# Mutating a nanobody against a Limnobacter thioredoxin family protein

The target is a thioredoxin family protein from unclassified Limnobacter, possibly a single domain of it: MHYELPDWFKQTFLEIPADIQDAQTRGKKLLIFFHLDDCPYCAYLLQENFAQGANREKIESKFDVIAINVRGDLPVNWIDGTVYSEKQLARKLGVFATPAVLVMGPKPEVSKKIMGYKKPAVFMELLGF

The starting nanobody, numbered sequentially along its chain: EVQLVESGGGLVQPGGSLRLSCAASGSISGINVMAWYRQAPGKGRELVAGILGADRTLYADSVKGRFTISRDNAKNTLYLQMNSLRPEDTAVYYCAFQPRDRRSSRSTRYWGQGTLVTVSS

Here is the predicted structure of the unmutated complex.
Amino acid sequence: MHYELPDWFKQTFLEIPADIQDAQTRGKKLLIFFHLDDCPYCAYLLQENFAQGANREKIESKFDVIAINVRGDLPVNWIDGTVYSEKQLARKLGVFATPAVLVMGPKPEVSKKIMGYKKPAVFMELLGF
Amino acid sequence: EVQLVESGGGLVQPGGSLRLSCAASGSISGINVMAWYRQAPGKGRELVAGILGADRTLYADSVKGRFTISRDNAKNTLYLQMNSLRPEDTAVYYCAFQPRDRRSSRSTRYWGQGTLVTVSS
């Protein structure tokens, strides 16, 4: 099952410390969306919360959003200074299923980890709305 | 699909300069990310410099002030001007282009075959 990432998701080099800092300059936090091709629940989470509507507006107002494919091979410079592939990083962070969402804090650190699909009301509450 | 052809690598003495080029073949509408990566022997591939969209650039700390990334939009060509080269800059340099692809993120970045830069006396 194919899906599109929303156009407003930040294109990035996956230099995570820089992405966190860039978000902070605009009063935002970095949200990392972990996903996989042909993932129906990834598509549901995206369509229900990220693609359009009031939930998108709320999320976009508080977060920069980037995507990591859990089978992907793109280099990621993580907050520990080590370069991982996307798949290596997902394993390191214990992301064993998709979708998953991490919210990054300013120290930098992982401040919240949402594993698996959540209905829109629960998902938005977990993000602090 | 887009094919990337790198050129300009070679052997240079410390303190020297090289200019790398990366030309895209075929039609590249909507290219949003253009970058140079490098991989030294025994190390992982790391970002050297990149351009996001029209005008945002990023440089690795190790190359700031010495390397300059640029693009020629008419030719869809990405350049890396490398000045004050050091032995630590020895690596295979890869260009990467990412079009704005609204379908699947899996198929969104293209890589060249790499060009070797050796900085040695």

All structures and binding effects described here are computed predictions, not measurements.

## S104R and R109V

Do S104R and R109V, both in CDR3, disrupt the binder's association with the target?

Prediction: No, association is expected to be unaffected. Binder R109 hydrogen-bonds to the target's T12 backbone and rests against its L74, while binder S104 only grazes target Y3 and D37. The variant cannot be placed reliably, so contacts do not explain the tolerance. The starting design remains the baseline.

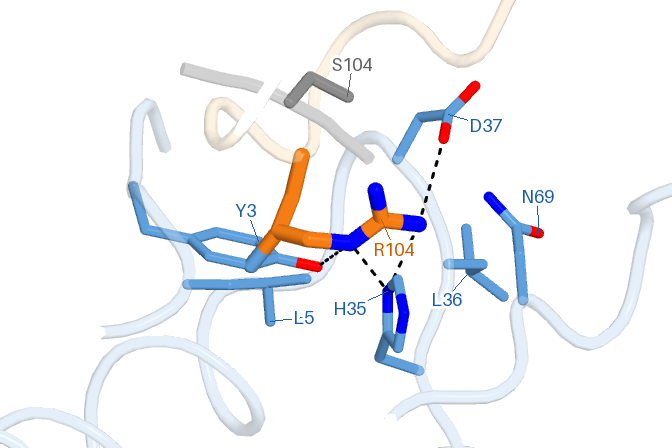
S104R near target Y3, H35 and D37, with the old side chain gray, the new one orange and target residues blue. Here and below, any dashes link polar atoms that lie close in one sampled model; some don't hold up in repeat predictions, and the text doesn't count them.

## S104R

If we make S104R alone, do we lose affinity?

Prediction: No, modelled affinity is kept. The longer arginine reaches target L5, but that contact appears to add little, and the baseline keeps serine.

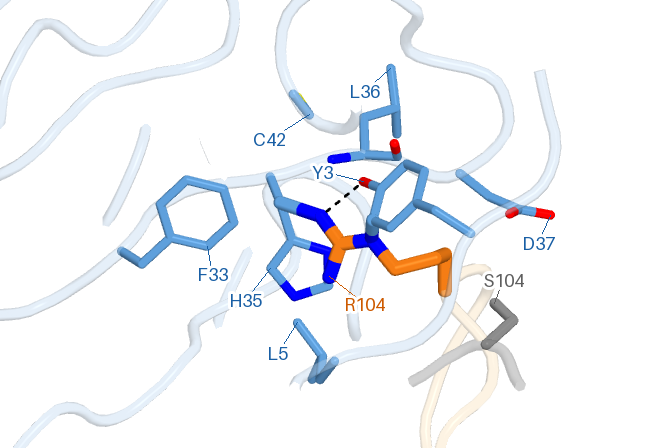
S104R with target Y3, L5, H35 and D37.

## R102Y

Would R102Y, in CDR3, hurt how this binder sticks to the target?

Prediction: Yes, it is predicted to hurt. The arginine forms salt bridges with target E4 and D7, which neutral tyrosine cannot do. The variant's pose is uncertain, so either lost charge or a poorly fitting ring could be responsible.

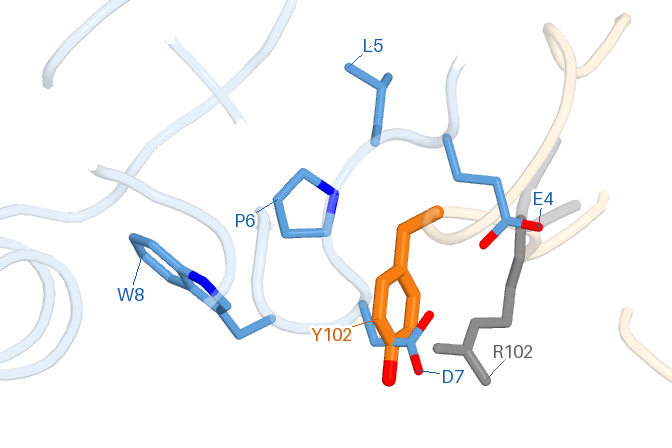
R102Y laid onto the earlier design's pose, near target E4, D7 and W8.

## M34G

Would the M34G variant bind the target less well than the baseline?

Prediction: No, it is expected to bind about as well. This CDR1 position only brushes target F13 with either residue, suggesting that its side chain contributes little to the interface. Methionine stays.

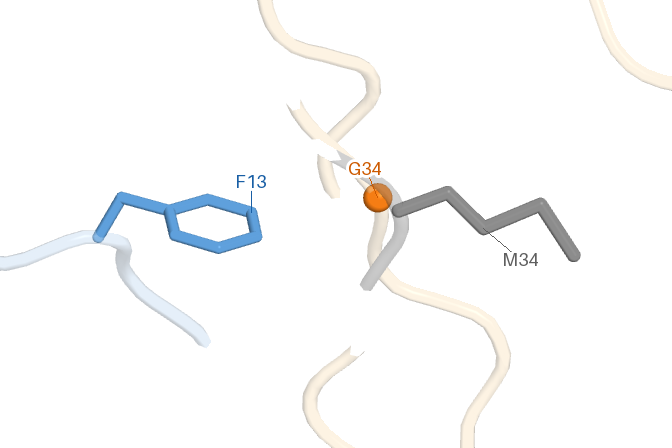
M34G beside target F13.

## R102K

Is R102K likely to make the binder stickier toward the target?

Prediction: No, predicted binding is essentially unchanged. Lysine keeps the positive charge and the salt bridge to target D7, but merely lies against target E4. It adds a backbone hydrogen bond with target L5, and binder S107 settles against target L74. These changes may offset each other, and the baseline stands.

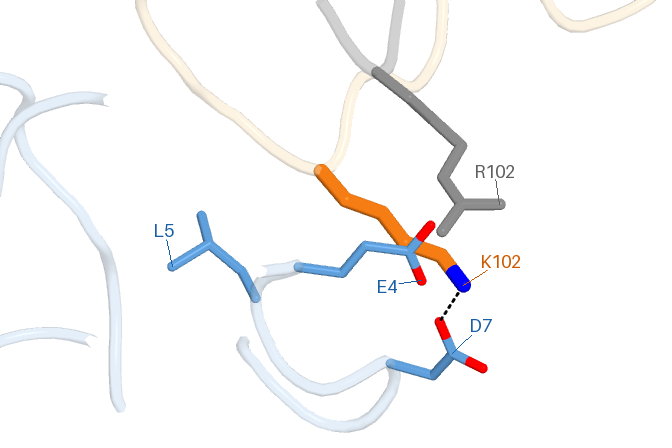
R102K with the old binder laid onto the new pose, near target E4, L5 and D7.

## R109W

Does R109W disrupt association with the target?

Prediction: Yes, modelled association is disrupted. A rigid indole may be unable to reproduce arginine's contacts with the target's T12 backbone and L74, though no dependable pose shows this. Arginine stays.

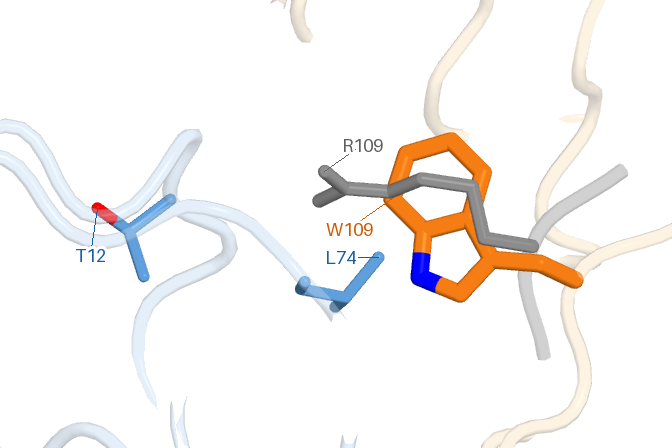
R109W with target T12 and L74.

## S105N

If we make S105N in CDR3, do we lose affinity?

Prediction: No, we gain predicted affinity. Serine touches target L5 and hydrogen-bonds to target H35, whereas asparagine sits against target Y3 and D37. The larger amide may fit that partly polar patch better. S105N enters the baseline.

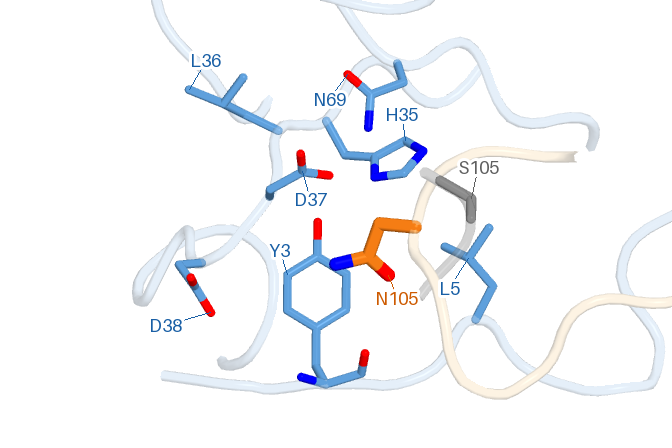
S105N among target Y3, L5, H35 and D37.

## R106Y

Would R106Y, in CDR3, hurt the binder's hold on the target?

Prediction: Yes, it is expected to hurt. The arginine forms a salt bridge with target D37. Losing that charge pair is a plausible cause, although the tyrosine cannot be located with confidence.

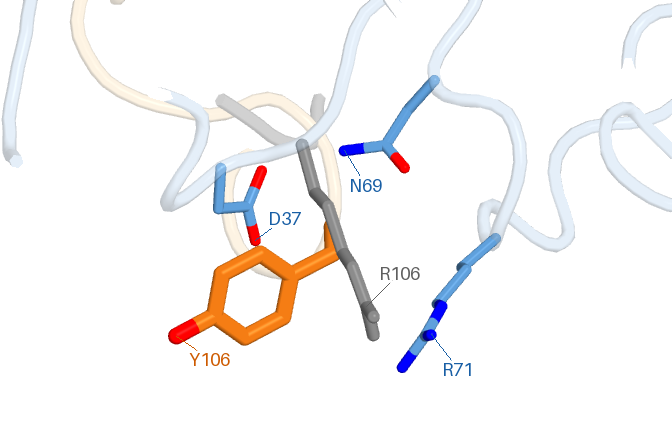
R106Y near target D37, N69 and R71.

## S104R beside N105

With asparagine now at binder position 105, would the S104R variant bind less well than the baseline?

Prediction: No, it is predicted to bind about as well. Serine has no consistent contact here, and arginine only skims target D37 and N69. Binder R106 gains a hydrogen bond to the target's R71 backbone, without evident benefit. The mutation is not kept.

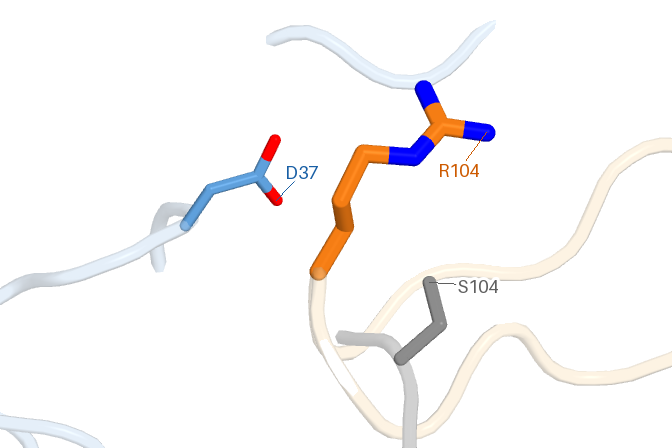
S104R beside target D37.

## R100T

Is R100T, in CDR3, likely to make the binder stickier?

Prediction: No, it is expected to be less sticky. The arginine makes only glancing contact with target D7 and Q11, and the variant's pose is unresolved, so contacts do not explain the loss. Arginine might help shape the loop.

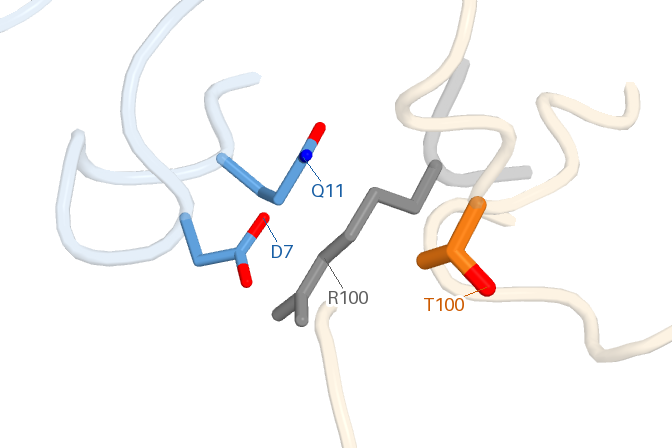
R100T with target D7 and Q11.

## R109H

Does R109H disrupt the binder's association with the target?

Prediction: Yes, association is predicted to suffer. In this baseline, arginine lightly touches target T12, F13, L74 and P75. Histidine is shorter and mostly neutral, but without a reliable pose the cause remains open.

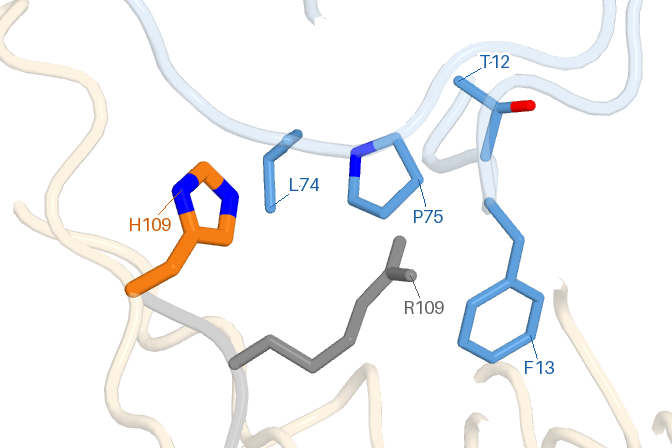
R109H among target T12, F13, L74 and P75.

## V33M and S104R

If we make V33M in CDR1 together with S104R, do we lose affinity?

Prediction: No, computed affinity rises. Methionine lies against target Q11, T12 and F13, as valine does, while the new arginine just reaches target D37. Binder L52 gains contact with target Q11, and binder R56 no longer sits near the like-charged target R26.

Since S104R alone makes no real difference on this baseline, a better fit by the longer, flexible methionine is the likelier cause, though the mutations may cooperate. Both are carried forward.

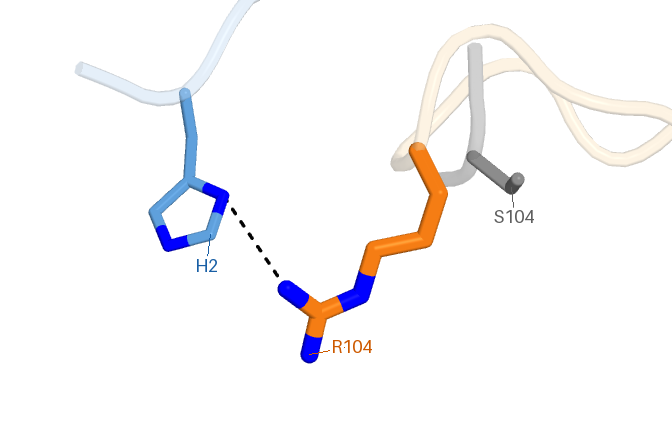
S104R near target H2.

## S107R

Would S107R, in CDR3, hurt how this binder sticks?

Prediction: No, no real effect is expected. Serine grazes target L74, whereas arginine hydrogen-bonds to the target's A67 backbone and pairs with its E86. The cost of stripping water from charged groups may cancel those gains. Serine stays.

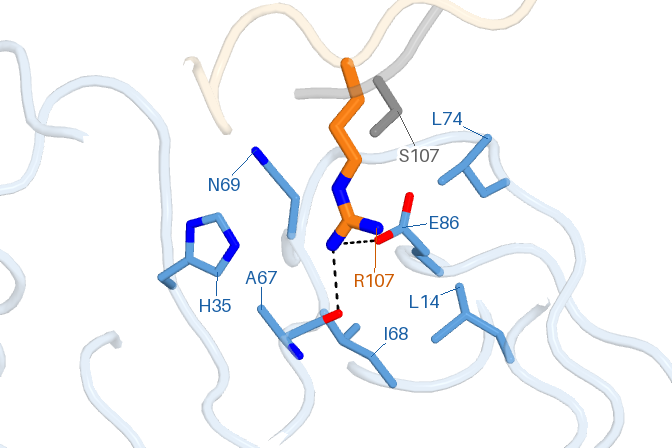
S107R with target A67, L74 and E86.

## N105Q

Would the N105Q variant bind the target less well than the baseline?

Prediction: No, it is predicted to bind better. The hydrogen bond from this residue's backbone to target N69 persists. Glutamine adds hydrogen bonds to the target's H2 and its Y3 and D38 backbones, and nestles against target Y3 and D37. The extra methylene probably brings the amide within reach of these partners. N105Q joins the baseline.

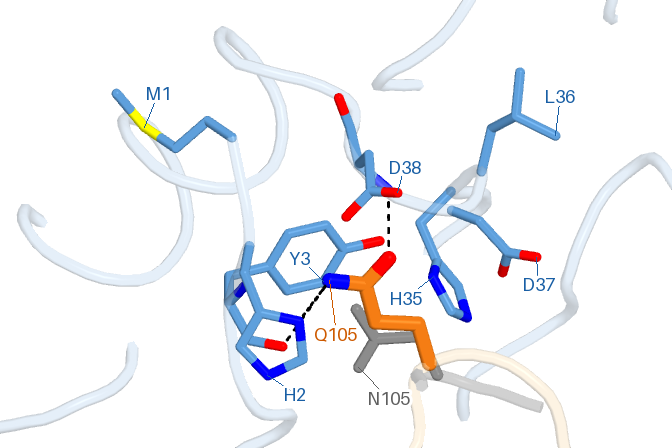
N105Q among target H2, Y3, D37 and D38.

## R109T

Is R109T likely to make the binder stickier toward the target?

Prediction: No, it is predicted to be far less sticky. Threonine preserves the contact with target L74, but binder Q105 loses its hydrogen bond to the target's Y3 backbone. This suggests an effect transmitted through CDR3, although it hardly explains so large a drop, or why similarly sized valine is tolerated alongside S104R in the starting design.

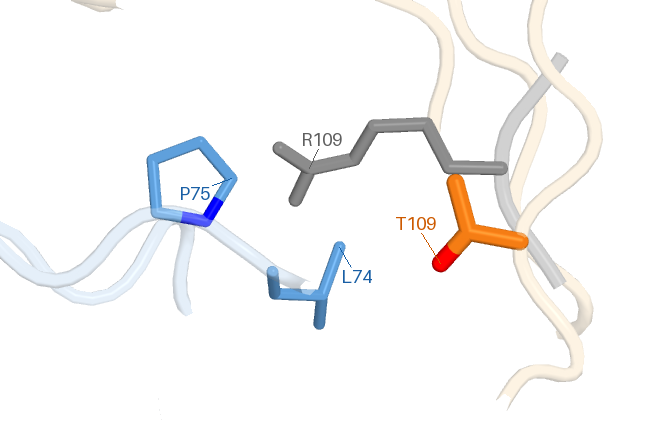
R109T beside target L74 and P75.

## R102I

Does R102I disrupt association with the target?

Prediction: No, modelled association is promoted. In this baseline, arginine rests on target D7 and Q11 without its original salt bridges. Isoleucine keeps those contacts and adds target F9, while binder D101 gains a hydrogen bond to target Q11. With charge apparently dispensable here, a compact hydrophobic side chain may suit the phenylalanine better. R102I is carried forward.

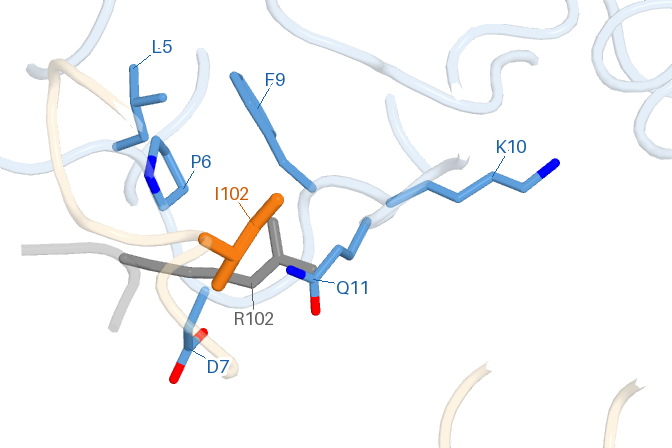
R102I with target D7, F9 and Q11.

## R103S

If we make R103S in CDR3, do we lose affinity?

Prediction: Yes, predicted affinity falls sharply. Arginine lies along target E4 and D7, forms a salt bridge with the former and shares a backbone hydrogen bond with target L5. Serine scarcely reaches target H2 and E4. Binder D101 also loses its bond to target Q11, and binder I102 its contact with target F9, suggesting that the arginine anchors this stretch of loop.

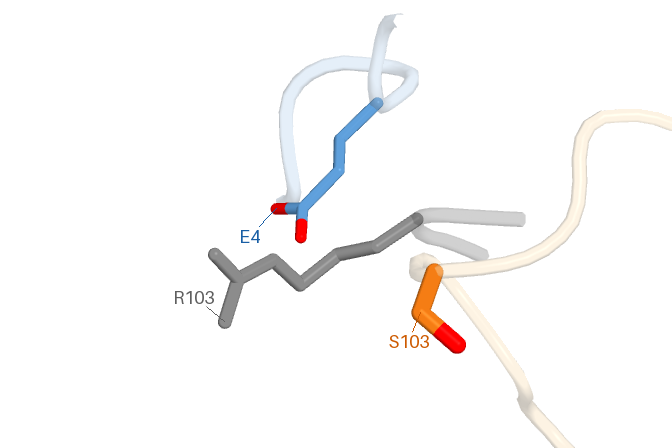
R103S with the old binder laid onto the new pose, beside target E4.

## The design with V33M, R102I, S104R and S105Q

The best design overall: EVQLVESGGGLVQPGGSLRLSCAASGSISGINMMAWYRQAPGKGRELVAGILGADRTLYADSVKGRFTISRDNAKNTLYLQMNSLRPEDTAVYYCAFQPRDIRRQRSTRYWGQGTLVTVSS

It is predicted to bind far better than the starting nanobody, and its interface is modelled with confidence.

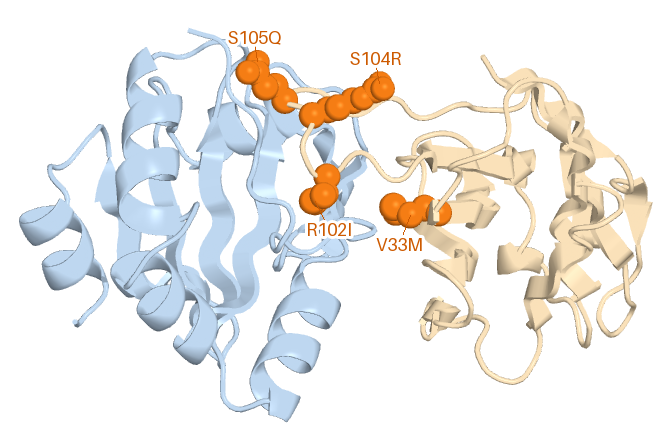
The whole final complex, with the target pale blue, the binder pale orange and side chains that differ from the start as orange spheres.

## What does this target want from a binder?

The predictions favor hydrophobic cover for the target's Q11 to F13 stretch, supplied by binder M33, A35, L47 and L52, with the binder's aromatic Y37 and W111 against target P75. Of these positions only 33 is varied, and methionine's benefit appears in company with S104R.

In CDR3, they favor a compact hydrophobic residue at 102 against target F9, and a long amide at 105 to hydrogen-bond around target H2, Y3 and D38. They also favor arginines at 103 and 106, paired with target E4 and D37 respectively. Extra arginine alone at binder position 104 or 107 brings no predicted gain.

The binder mutations to avoid are serine at 103, tyrosine at 102 or 106, threonine at 100, and tryptophan, histidine or especially threonine at 109. The predictions favor keeping arginine at 100 and 109 even where its direct contacts look modest.